Engineer: What stands out at this site is an arginine near the start of the target's chain, on a helix, with acidic and greasy residues around it. The target is a bacterial toxin of the RelE family, and the binder is an antibody Fv, a VH paired with a VL. These are the starting sequences.

Target sequence: MRIKWLRQALLDLDEVESYIARDNPVAAIGVVTKIVKMVSVLEKQPGLGRPGRVPGSKELVIPDTPFIVPYRVKDGLVQVLRVYHTSRRWPDNI
Starting binder, VH then VL: VH: EVQLVESGGGLVQPGGSLRLSCAASGFSIRKPEIHWVRQAPGKGLEWVASIFGNSIIISYADSVKGRFTISADTSKNTAYLQMNSLRAEDTAVYYCARDGRKTVGGKSTTVIEYWGQGTLVTVSS VL: DIQMTQSPSSLSASVGDRVTITCRASQSIDDYLAWYQQKPGKAPKLLIYSASNLQSGVPSRFSGSRSGTDFTLTISSLQPEDFATYYCQQDEYDPLTFGQGTKVEIK

The two are predicted to dock like this:
């Protein structure tokens, strides 16, 4: 099943990199690379995430990071919706 | 100011190869998403490939997957499109383009905003 | 893949005319639609982003709107420099897709 990064998810990923890079540029690349690698697993295991906050969505928890990746399976695709920091308040609608 | 200049187009036989370059100025190619978009003579625009986050995410159109490779060299501030196994239907003007950031309702978004002038690739026997 | 269907494929109009071009997405793309103007031998130029937001430096006679999956570009009073081909483009889903284009010609 192919993976599609929605526009807002790409923007979130860029913001994660920029935020961490202020203090530690090497760690920023490492964290973003880990997120993308973990999301790539959904290609073969689209059911891996836990049930999401929004009906019809799932959440992939990124090990050893504070990040969660909401996604959904729609139109034969794994659609990556956002990249959230676990300590932030989530919107009621994604 | 933001500029994108494509080069490397030309005449090539079917099955041949070309490498297109997109020299950027006025910004670093490290951050924004860079696209290749092509336009066959007298036809519409077709997206070809994208590179995001200094090669973190790379995407290709199905028509070029396995034959074309997008890459970037941040030290030269240049993006590339390596085109292998070229076919007659690859004949087009190839544009390099960059996302711009916008604010809509107080939130950040992007759109393809900046375009080069294009470089012509002709695949003919 | 999301198909973007533009209509009409071409039109003829006079300076001062109101021109309307439509673009229909084959599925929901929210507001992730842009409009571009292209003149012969030139790169596309961004006019409208996020369906209805005017790009900086674009004249206010250009406007965009959305109703569901139907999007409209309007030129309220056509000027000589507006004779060009217009493309819509969605960027919600890969592959990014363009409409077929609408050529606006002098009557």

Analyst: That arginine is target R7. It carries a positive charge and a long carbon chain, so in principle it can pair with an acid and also lie against a hydrophobic or aromatic side chain. Nearby are the acids D14, E15 and E17 and the hydrophobic residues L10, L11, V32 and V36. I prefix heavy-chain residues with H: and light-chain residues with L:, counting straight along each chain. Every structure and every verdict here is a computer prediction, and no experiment stands behind any of them. The starting design has no reliable predicted pose, so its contacts can't be read.

Engineer: Take the first mutant, L:Y32L. It swaps an aromatic residue with a hydroxyl for a plain aliphatic one in CDR-L1. How does it compare with the start?

Analyst: It is predicted to be neutral, so the starting design remains the running best. Neither version settles into a dependable pose, and no contact can explain the result. The tie says little about what position 32 does once the binder is properly docked.

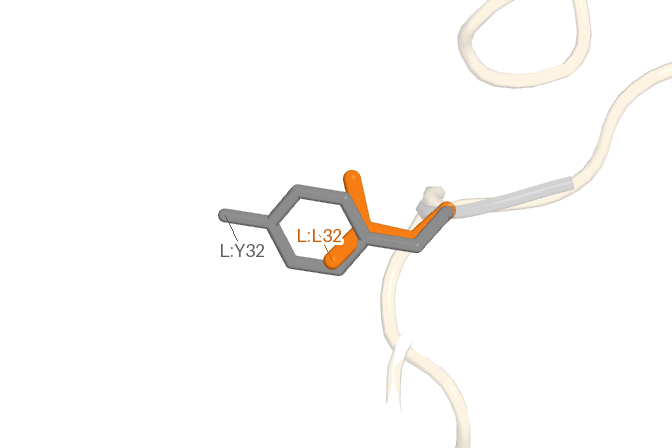
Close-up of L:Y32L, with the old side chain in gray and the new one in orange, the old binder laid onto the new pose; no target residue is close enough to be drawn in blue. Here and below, any dashes link polar atoms that lie close in one sampled model; the text goes by what most predictions agree on, which may be fewer bonds.

Engineer: Next is H:R101I, in CDR-H3. A long, positively charged side chain becomes a short hydrophobic one.

Analyst: The predicted effect is negative, and the start stays in place. The pose is again unreliable on both sides. Losing a positive charge could hurt against a surface with several acids, but that is an inference from charge alone, not from a contact.

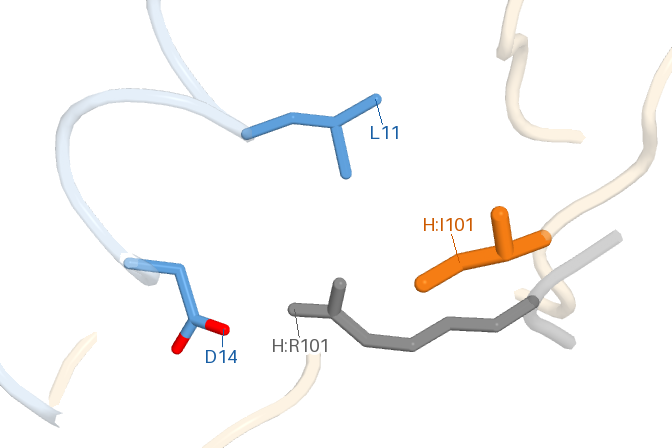
Close-up of H:R101I with target L11 and D14.

Engineer: Then H:K31F, in CDR-H1. That also removes a positive charge, this time for an aromatic ring.

Analyst: This mutant scores below the running best and is set aside. With no trustworthy pose before or after, the contacts don't explain the drop. The lost charge is a possible cause, for the same reason as at H:R101.

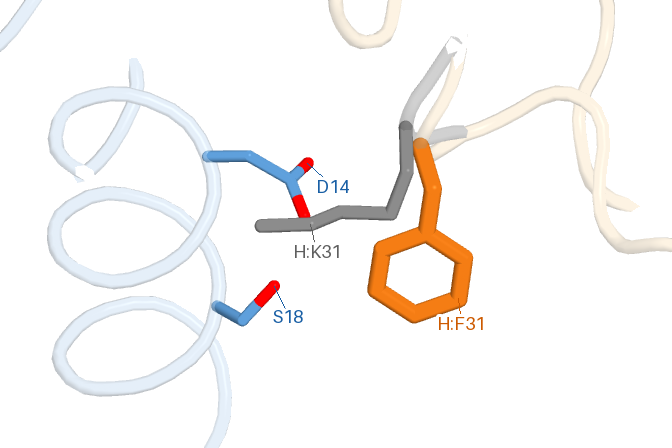
Close-up of H:K31F, the old binder laid onto the new pose, with target D14 and S18.

Engineer: What about L:Y93I, in CDR-L3? Here the aromatic residue gives way to a branched aliphatic one.

Analyst: It is predicted to bind better than the start, so L:Y93I is carried forward as the new running best. The old contacts can't be read, but the new ones can: L:I93 sits against target K4, L6 and Q79, a patch made of strand and loop. A compact hydrophobic side chain probably suits L6 and the carbon chains of K4 and Q79.

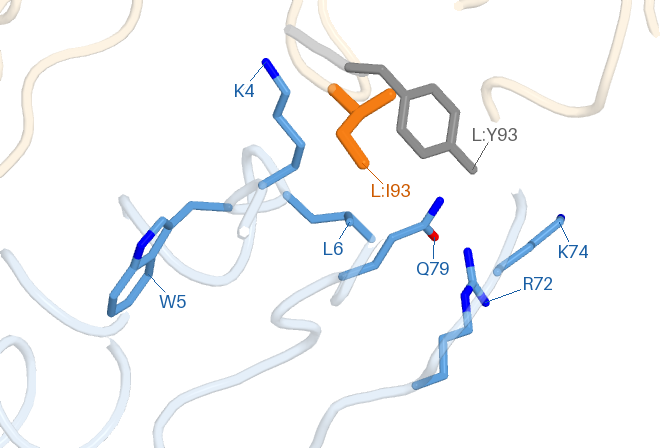
Close-up of L:Y93I with target K4, W5, L6, R72, K74 and Q79.

Engineer: The next mutant carries two mutations, H:I57W in CDR-H2 and H:K107Y in CDR-H3. Both bring in large aromatic residues.

Analyst: Together they are predicted to be strongly deleterious, and the running best keeps H:I57 and H:K107. In that design, H:I57 nestles against target W5, L10 and V36, while H:K107 only grazes Q8. The double mutant has no dependable pose. Tryptophan may be too bulky for the place isoleucine fills, but the two mutations are never separated, so neither can be blamed alone.

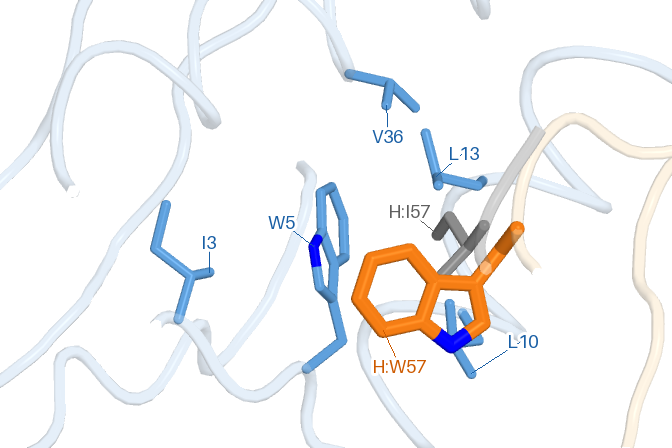
Close-up of H:I57W with target I3, W5, L10, L13 and V36.

Engineer: Back to CDR-L1 with L:Y32V, now in the background that carries L:Y93I.

Analyst: This one scores below the running best, so the tyrosine stays. L:Y32 lies against target R7 and hydrogen-bonds to Q8, whereas L:V32 makes no lasting contact with the target. L:I93 also loses its hold on K4 and Q79. Valine has neither the ring nor the hydroxyl of tyrosine, which plausibly accounts for the loss at position 32.

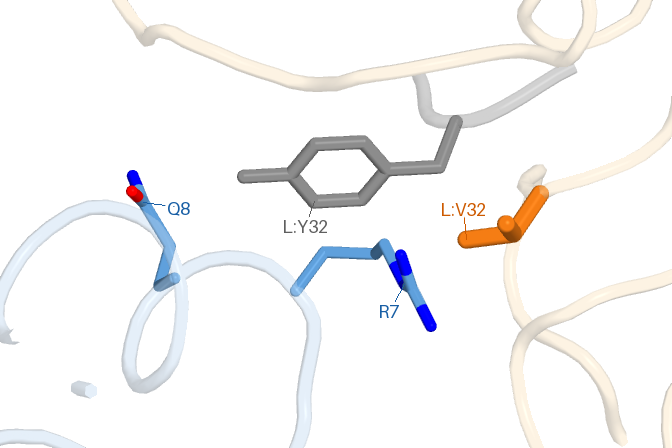
Close-up of L:Y32V with target R7 and Q8.

Engineer: And L:Y32Q? Glutamine is polar and can still hydrogen-bond.

Analyst: It too is predicted to bind worse, and L:Y32 is kept. The contacts with target R7 and Q8 both disappear, and H:I56 in CDR-H2 comes away from V36. Since glutamine could in principle bond to Q8, polarity alone doesn't seem to be enough; the aromatic ring probably matters as well. The earlier tie with leucine came before there was a readable pose, so it doesn't contradict this.

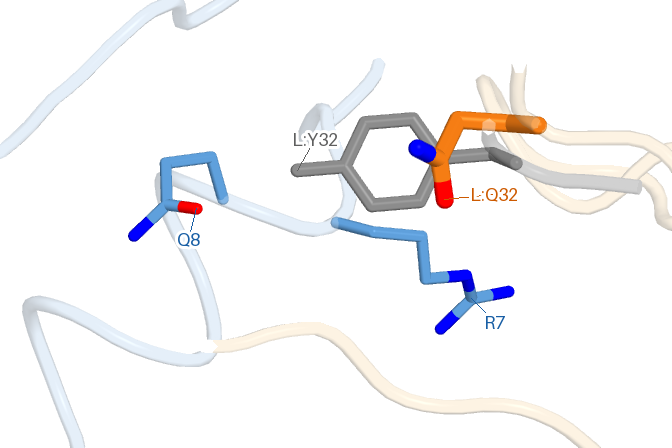
Close-up of L:Y32Q with target R7 and Q8.

Engineer: Now H:T110L, deep in CDR-H3. A small polar residue is replaced by a larger hydrophobic one.

Analyst: The predicted effect is positive, and large. H:T110L joins L:Y93I in the running best. H:T110 touches target L11, while H:L110 covers both L11 and R7, probably because leucine offers more hydrophobic surface. Other contacts shift too. H:E33 reaches L10, H:H35 hydrogen-bonds to R7 and H:F52 meets L13, while H:K31 gives up its salt bridge with E17 and L:Y32 no longer lies against R7.

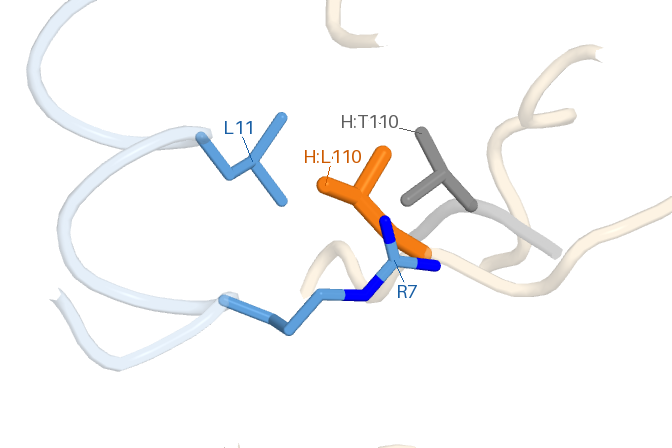
Close-up of H:T110L with target R7 and L11.

Engineer: Another pair: H:S108A in CDR-H3 and L:D94L in CDR-L3. One removes a hydroxyl and the other trades an acid for a hydrophobic residue.

Analyst: The pair scores below the running best and is dropped. Its contacts look respectable, though. H:S108 makes only light contact with target Q8, L11 and E15, and H:A108 gains a hydrogen bond from its backbone to Q8. L:D94 skims K4, W5 and R7, and L:L94 moves onto L10. H:K31 even regains its salt bridge with E17. One possible cost is the loss of a negative charge near the basic K4 and R7, but the mutations come together and the contacts don't settle the matter.

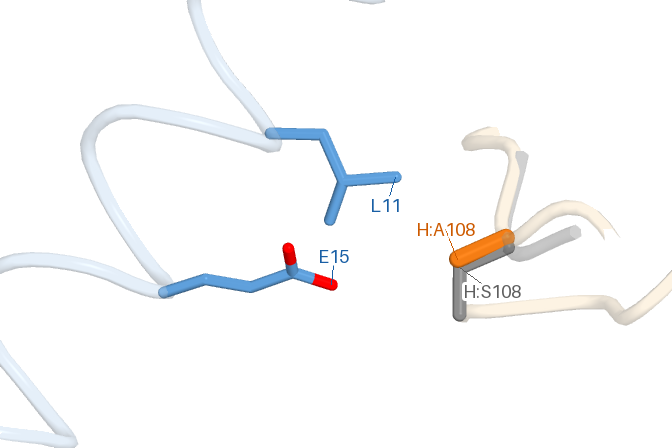
Close-up of H:S108A with target L11 and E15.

Engineer: H:K31R keeps the positive charge in CDR-H1 and changes only the group that carries it.

Analyst: Predicted to be neutral, it leaves H:K31 in the running best. The lysine sits against target D14, forms a salt bridge with it and hydrogen-bonds to S18. The arginine keeps all of that and adds contact and a salt bridge with E17, but H:I56 loses V32. That loss may offset the gain. Either basic residue seems to serve here.

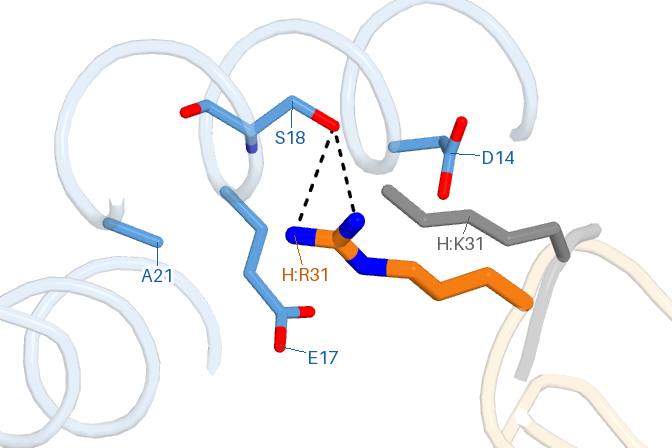
Close-up of H:K31R with target D14, E17, S18 and A21.

Engineer: The next mutant pairs H:D99N in CDR-H3 with L:L96V in CDR-L3. Both changes are modest in size.

Analyst: Modest or not, the pair is predicted to bind far worse, and neither mutation is kept. H:D99 forms a salt bridge with target R7, and H:N99 makes no stable contact. L:L96 rests on R7, and L:V96 only brushes it. H:H35 also loses its hydrogen bond to R7, H:E33 leaves L10 and H:R101 leaves L11, while L:D1 gains a salt bridge with K4. Asparagine has no charge to offer R7, which probably contributes, but the valine's share can't be separated out.

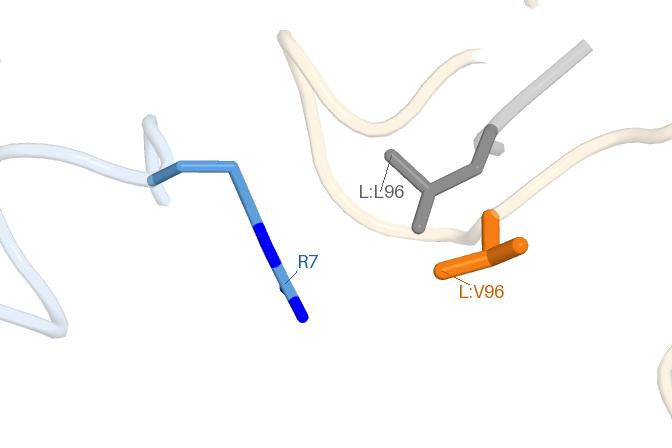
Close-up of L:L96V with target R7.

Engineer: H:V111Y adds an aromatic ring and a hydroxyl, again in CDR-H3.

Analyst: No real change is predicted, so H:V111 stays. Valine and tyrosine alike make only slight contact with target R7. Elsewhere, H:K31 gains a salt bridge with E17 and L:E92 loses L6, which may roughly cancel. The position looks peripheral to the interface.

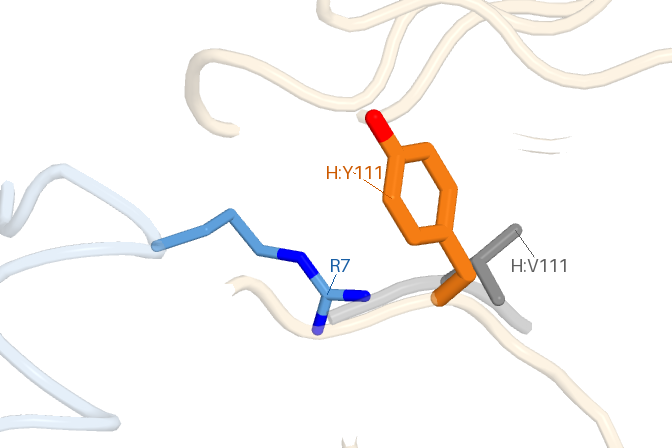
Close-up of H:V111Y with target R7.

Engineer: H:P32H replaces the proline next to H:K31 in CDR-H1.

Analyst: This mutant scores far below the running best, and the proline is retained. H:P32 itself only skirts target D14, and H:H32 has no steady contact, so the direct change is small. The wider losses are more telling: H:E33 leaves L10, H:H35 loses its hydrogen bond to R7 and H:F52 leaves L13. New contacts from H:I57 to L13 and from L:D94 to R7, the latter a salt bridge, don't make up for them. Proline is unusually rigid, so it may help hold the loop in shape, though the contacts don't prove that.

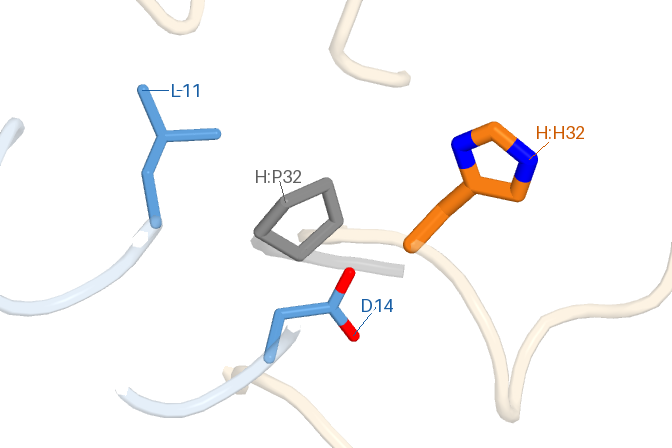
Close-up of H:P32H with target L11 and D14.

Engineer: Position 57 in CDR-H2 comes up again, with H:I57E. This time a charge goes in.

Analyst: It is predicted to be deleterious, so H:I57 remains. The glutamate still touches target W5 and L10 but gives up V36. H:I56 gains L13, and H:S108 gains L11 and a hydrogen bond to E15. Against that, H:E33 loses L10, H:H35 loses its hydrogen bond to R7 and H:F52 loses L13. A charged side chain is a poor match for a hydrophobic patch, which is the likeliest reason.

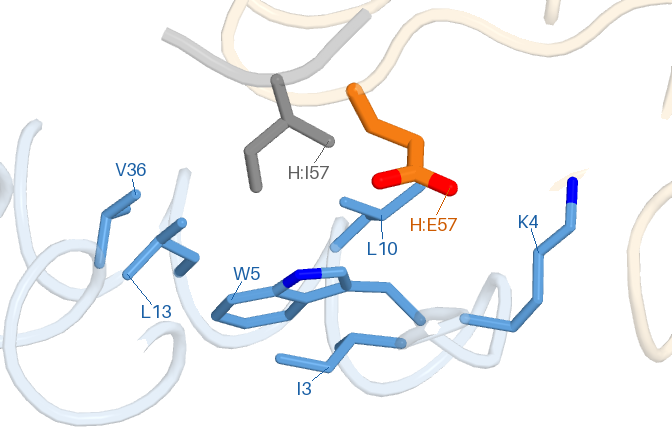
Close-up of H:I57E with target I3, K4, W5, L10, L13 and V36.

Engineer: Two neighbors in CDR-H2 change together next, H:N54M and H:S55A. Both turn polar residues into hydrophobic ones.

Analyst: The pair is predicted to bind better, and both mutations join L:Y93I and H:T110L in the running best. Neither H:N54 nor H:S55 has a steady partner. H:M54 now reaches target E17 and I29, and H:A55 meets V32, so added hydrophobic contact probably helps. H:K31 also gains a salt bridge with E17. There are costs: H:E33 loses its salt bridge with R7 and its contact with L10, and ends up near D14, which has the same charge. H:F52 leaves L13. How much each mutation contributes is unknown.

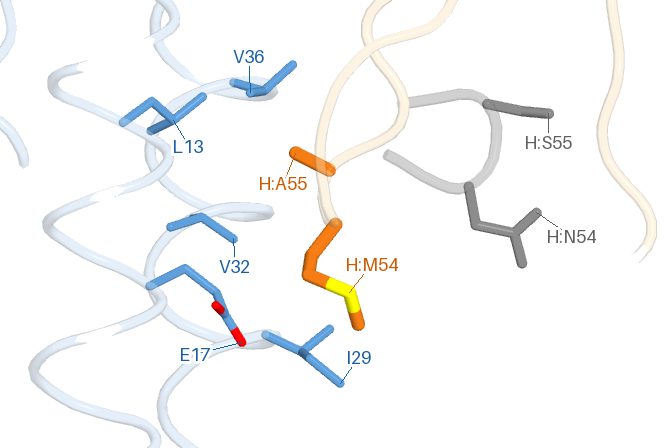
Close-up of H:N54M and H:S55A, the old binder laid onto the new pose, with target L13, E17, I29, V32 and V36.

Engineer: L:D91W, in CDR-L3, exchanges an acid for the largest aromatic residue.

Analyst: The predicted effect is negative, and L:D91 is kept. The aspartate forms a salt bridge with target R7, while the tryptophan merely lies against it. H:I56 gains V32 and V36, but H:A55 loses V32 and H:R101 loses L11. At this position, a charge partner for R7 appears to be worth more than a ring.

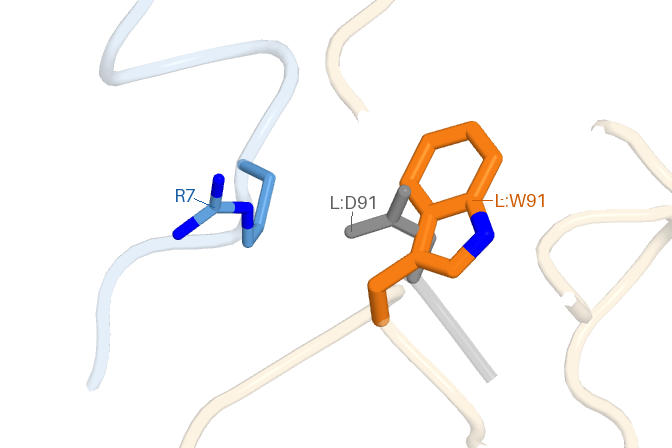
Close-up of L:D91W with target R7.

Engineer: And H:S108K, which puts a positive charge into CDR-H3 where the serine sits?

Analyst: It scores below the running best, so the serine stays. The new lysine does form a salt bridge with target E15, where the serine makes only light contact. H:E33 recovers its salt bridge with R7 and moves away from D14, H:I56 gains V36, and the backbone of L:D91 hydrogen-bonds to R7. The visible cost is that H:M54 loses both E17 and I29. That may outweigh the new charge pair, but the contacts don't fully explain the result.

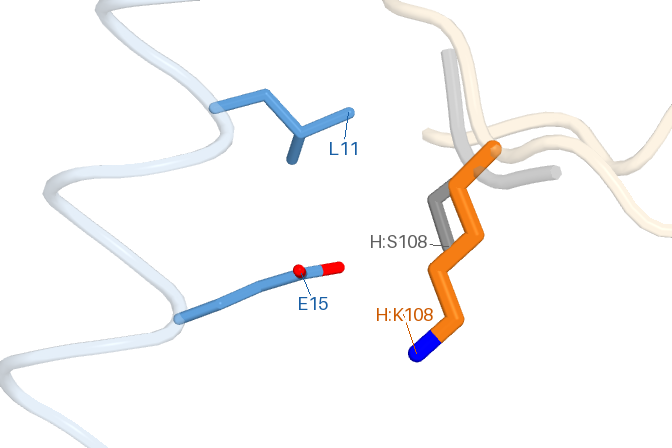
Close-up of H:S108K with target L11 and E15.

Engineer: So which design comes out on top overall?

Analyst: The one carrying L:Y93I, H:T110L, H:N54M and H:S55A. It is predicted to bind far better than the start, with a confidently modelled interface.

Final binder, VH then VL: VH: EVQLVESGGGLVQPGGSLRLSCAASGFSIRKPEIHWVRQAPGKGLEWVASIFGMAIIISYADSVKGRFTISADTSKNTAYLQMNSLRAEDTAVYYCARDGRKTVGGKSTLVIEYWGQGTLVTVSS VL: DIQMTQSPSSLSASVGDRVTITCRASQSIDDYLAWYQQKPGKAPKLLIYSASNLQSGVPSRFSGSRSGTDFTLTISSLQPEDFATYYCQQDEIDPLTFGQGTKVEIK

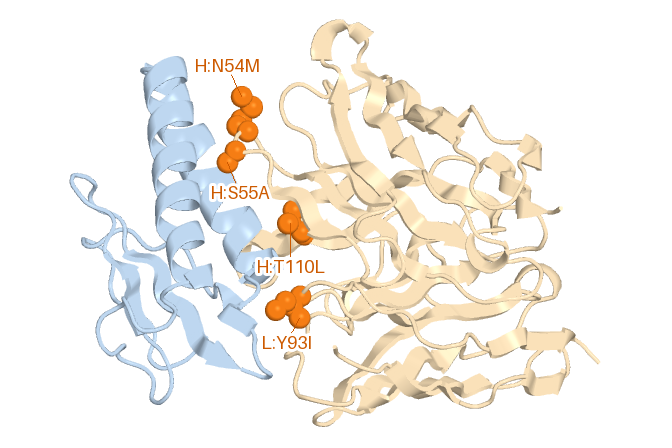
The whole final complex, with the target in pale blue, the binder in pale orange and the side chains that differ from the start as orange spheres.

Engineer: What does this target want from a binder, then?

Analyst: The predictions favor acids around target R7. L:D91 is the clearest case, since tryptophan there scores worse. H:D99 makes a similar salt bridge, but it is tested only alongside L:L96V. R7 also accepts hydrophobic cover, which H:L110 supplies while reaching L11.

Beside it, L:Y32 hydrogen-bonds to Q8, and neither valine nor glutamine replaces it well once the pose is readable. L:I93 suits the patch formed by K4, L6 and Q79.

On the acidic side, position H:31 calls for a basic residue facing D14 and E17. Lysine and arginine come out level, while phenylalanine does worse in the unresolved starting design. H:R101, which meets L11 and D14 in the final model, is also best left alone.

In CDR-H2, H:I57 fits among W5, L10 and V36. Glutamate is unfavorable there, and tryptophan is doubtful because it is tried only with H:K107Y. Hydrophobic residues at H:54 and H:55 are favored as a pair, facing E17, I29 and V32.

The main things to avoid are stripping acids from around R7, putting charge into the hydrophobic patch at H:57 and replacing H:P32 with histidine. A new salt bridge is no guarantee either, as H:S108K shows. One weak spot remains in the final model: H:E33 still sits close to D14, with like charges facing each other.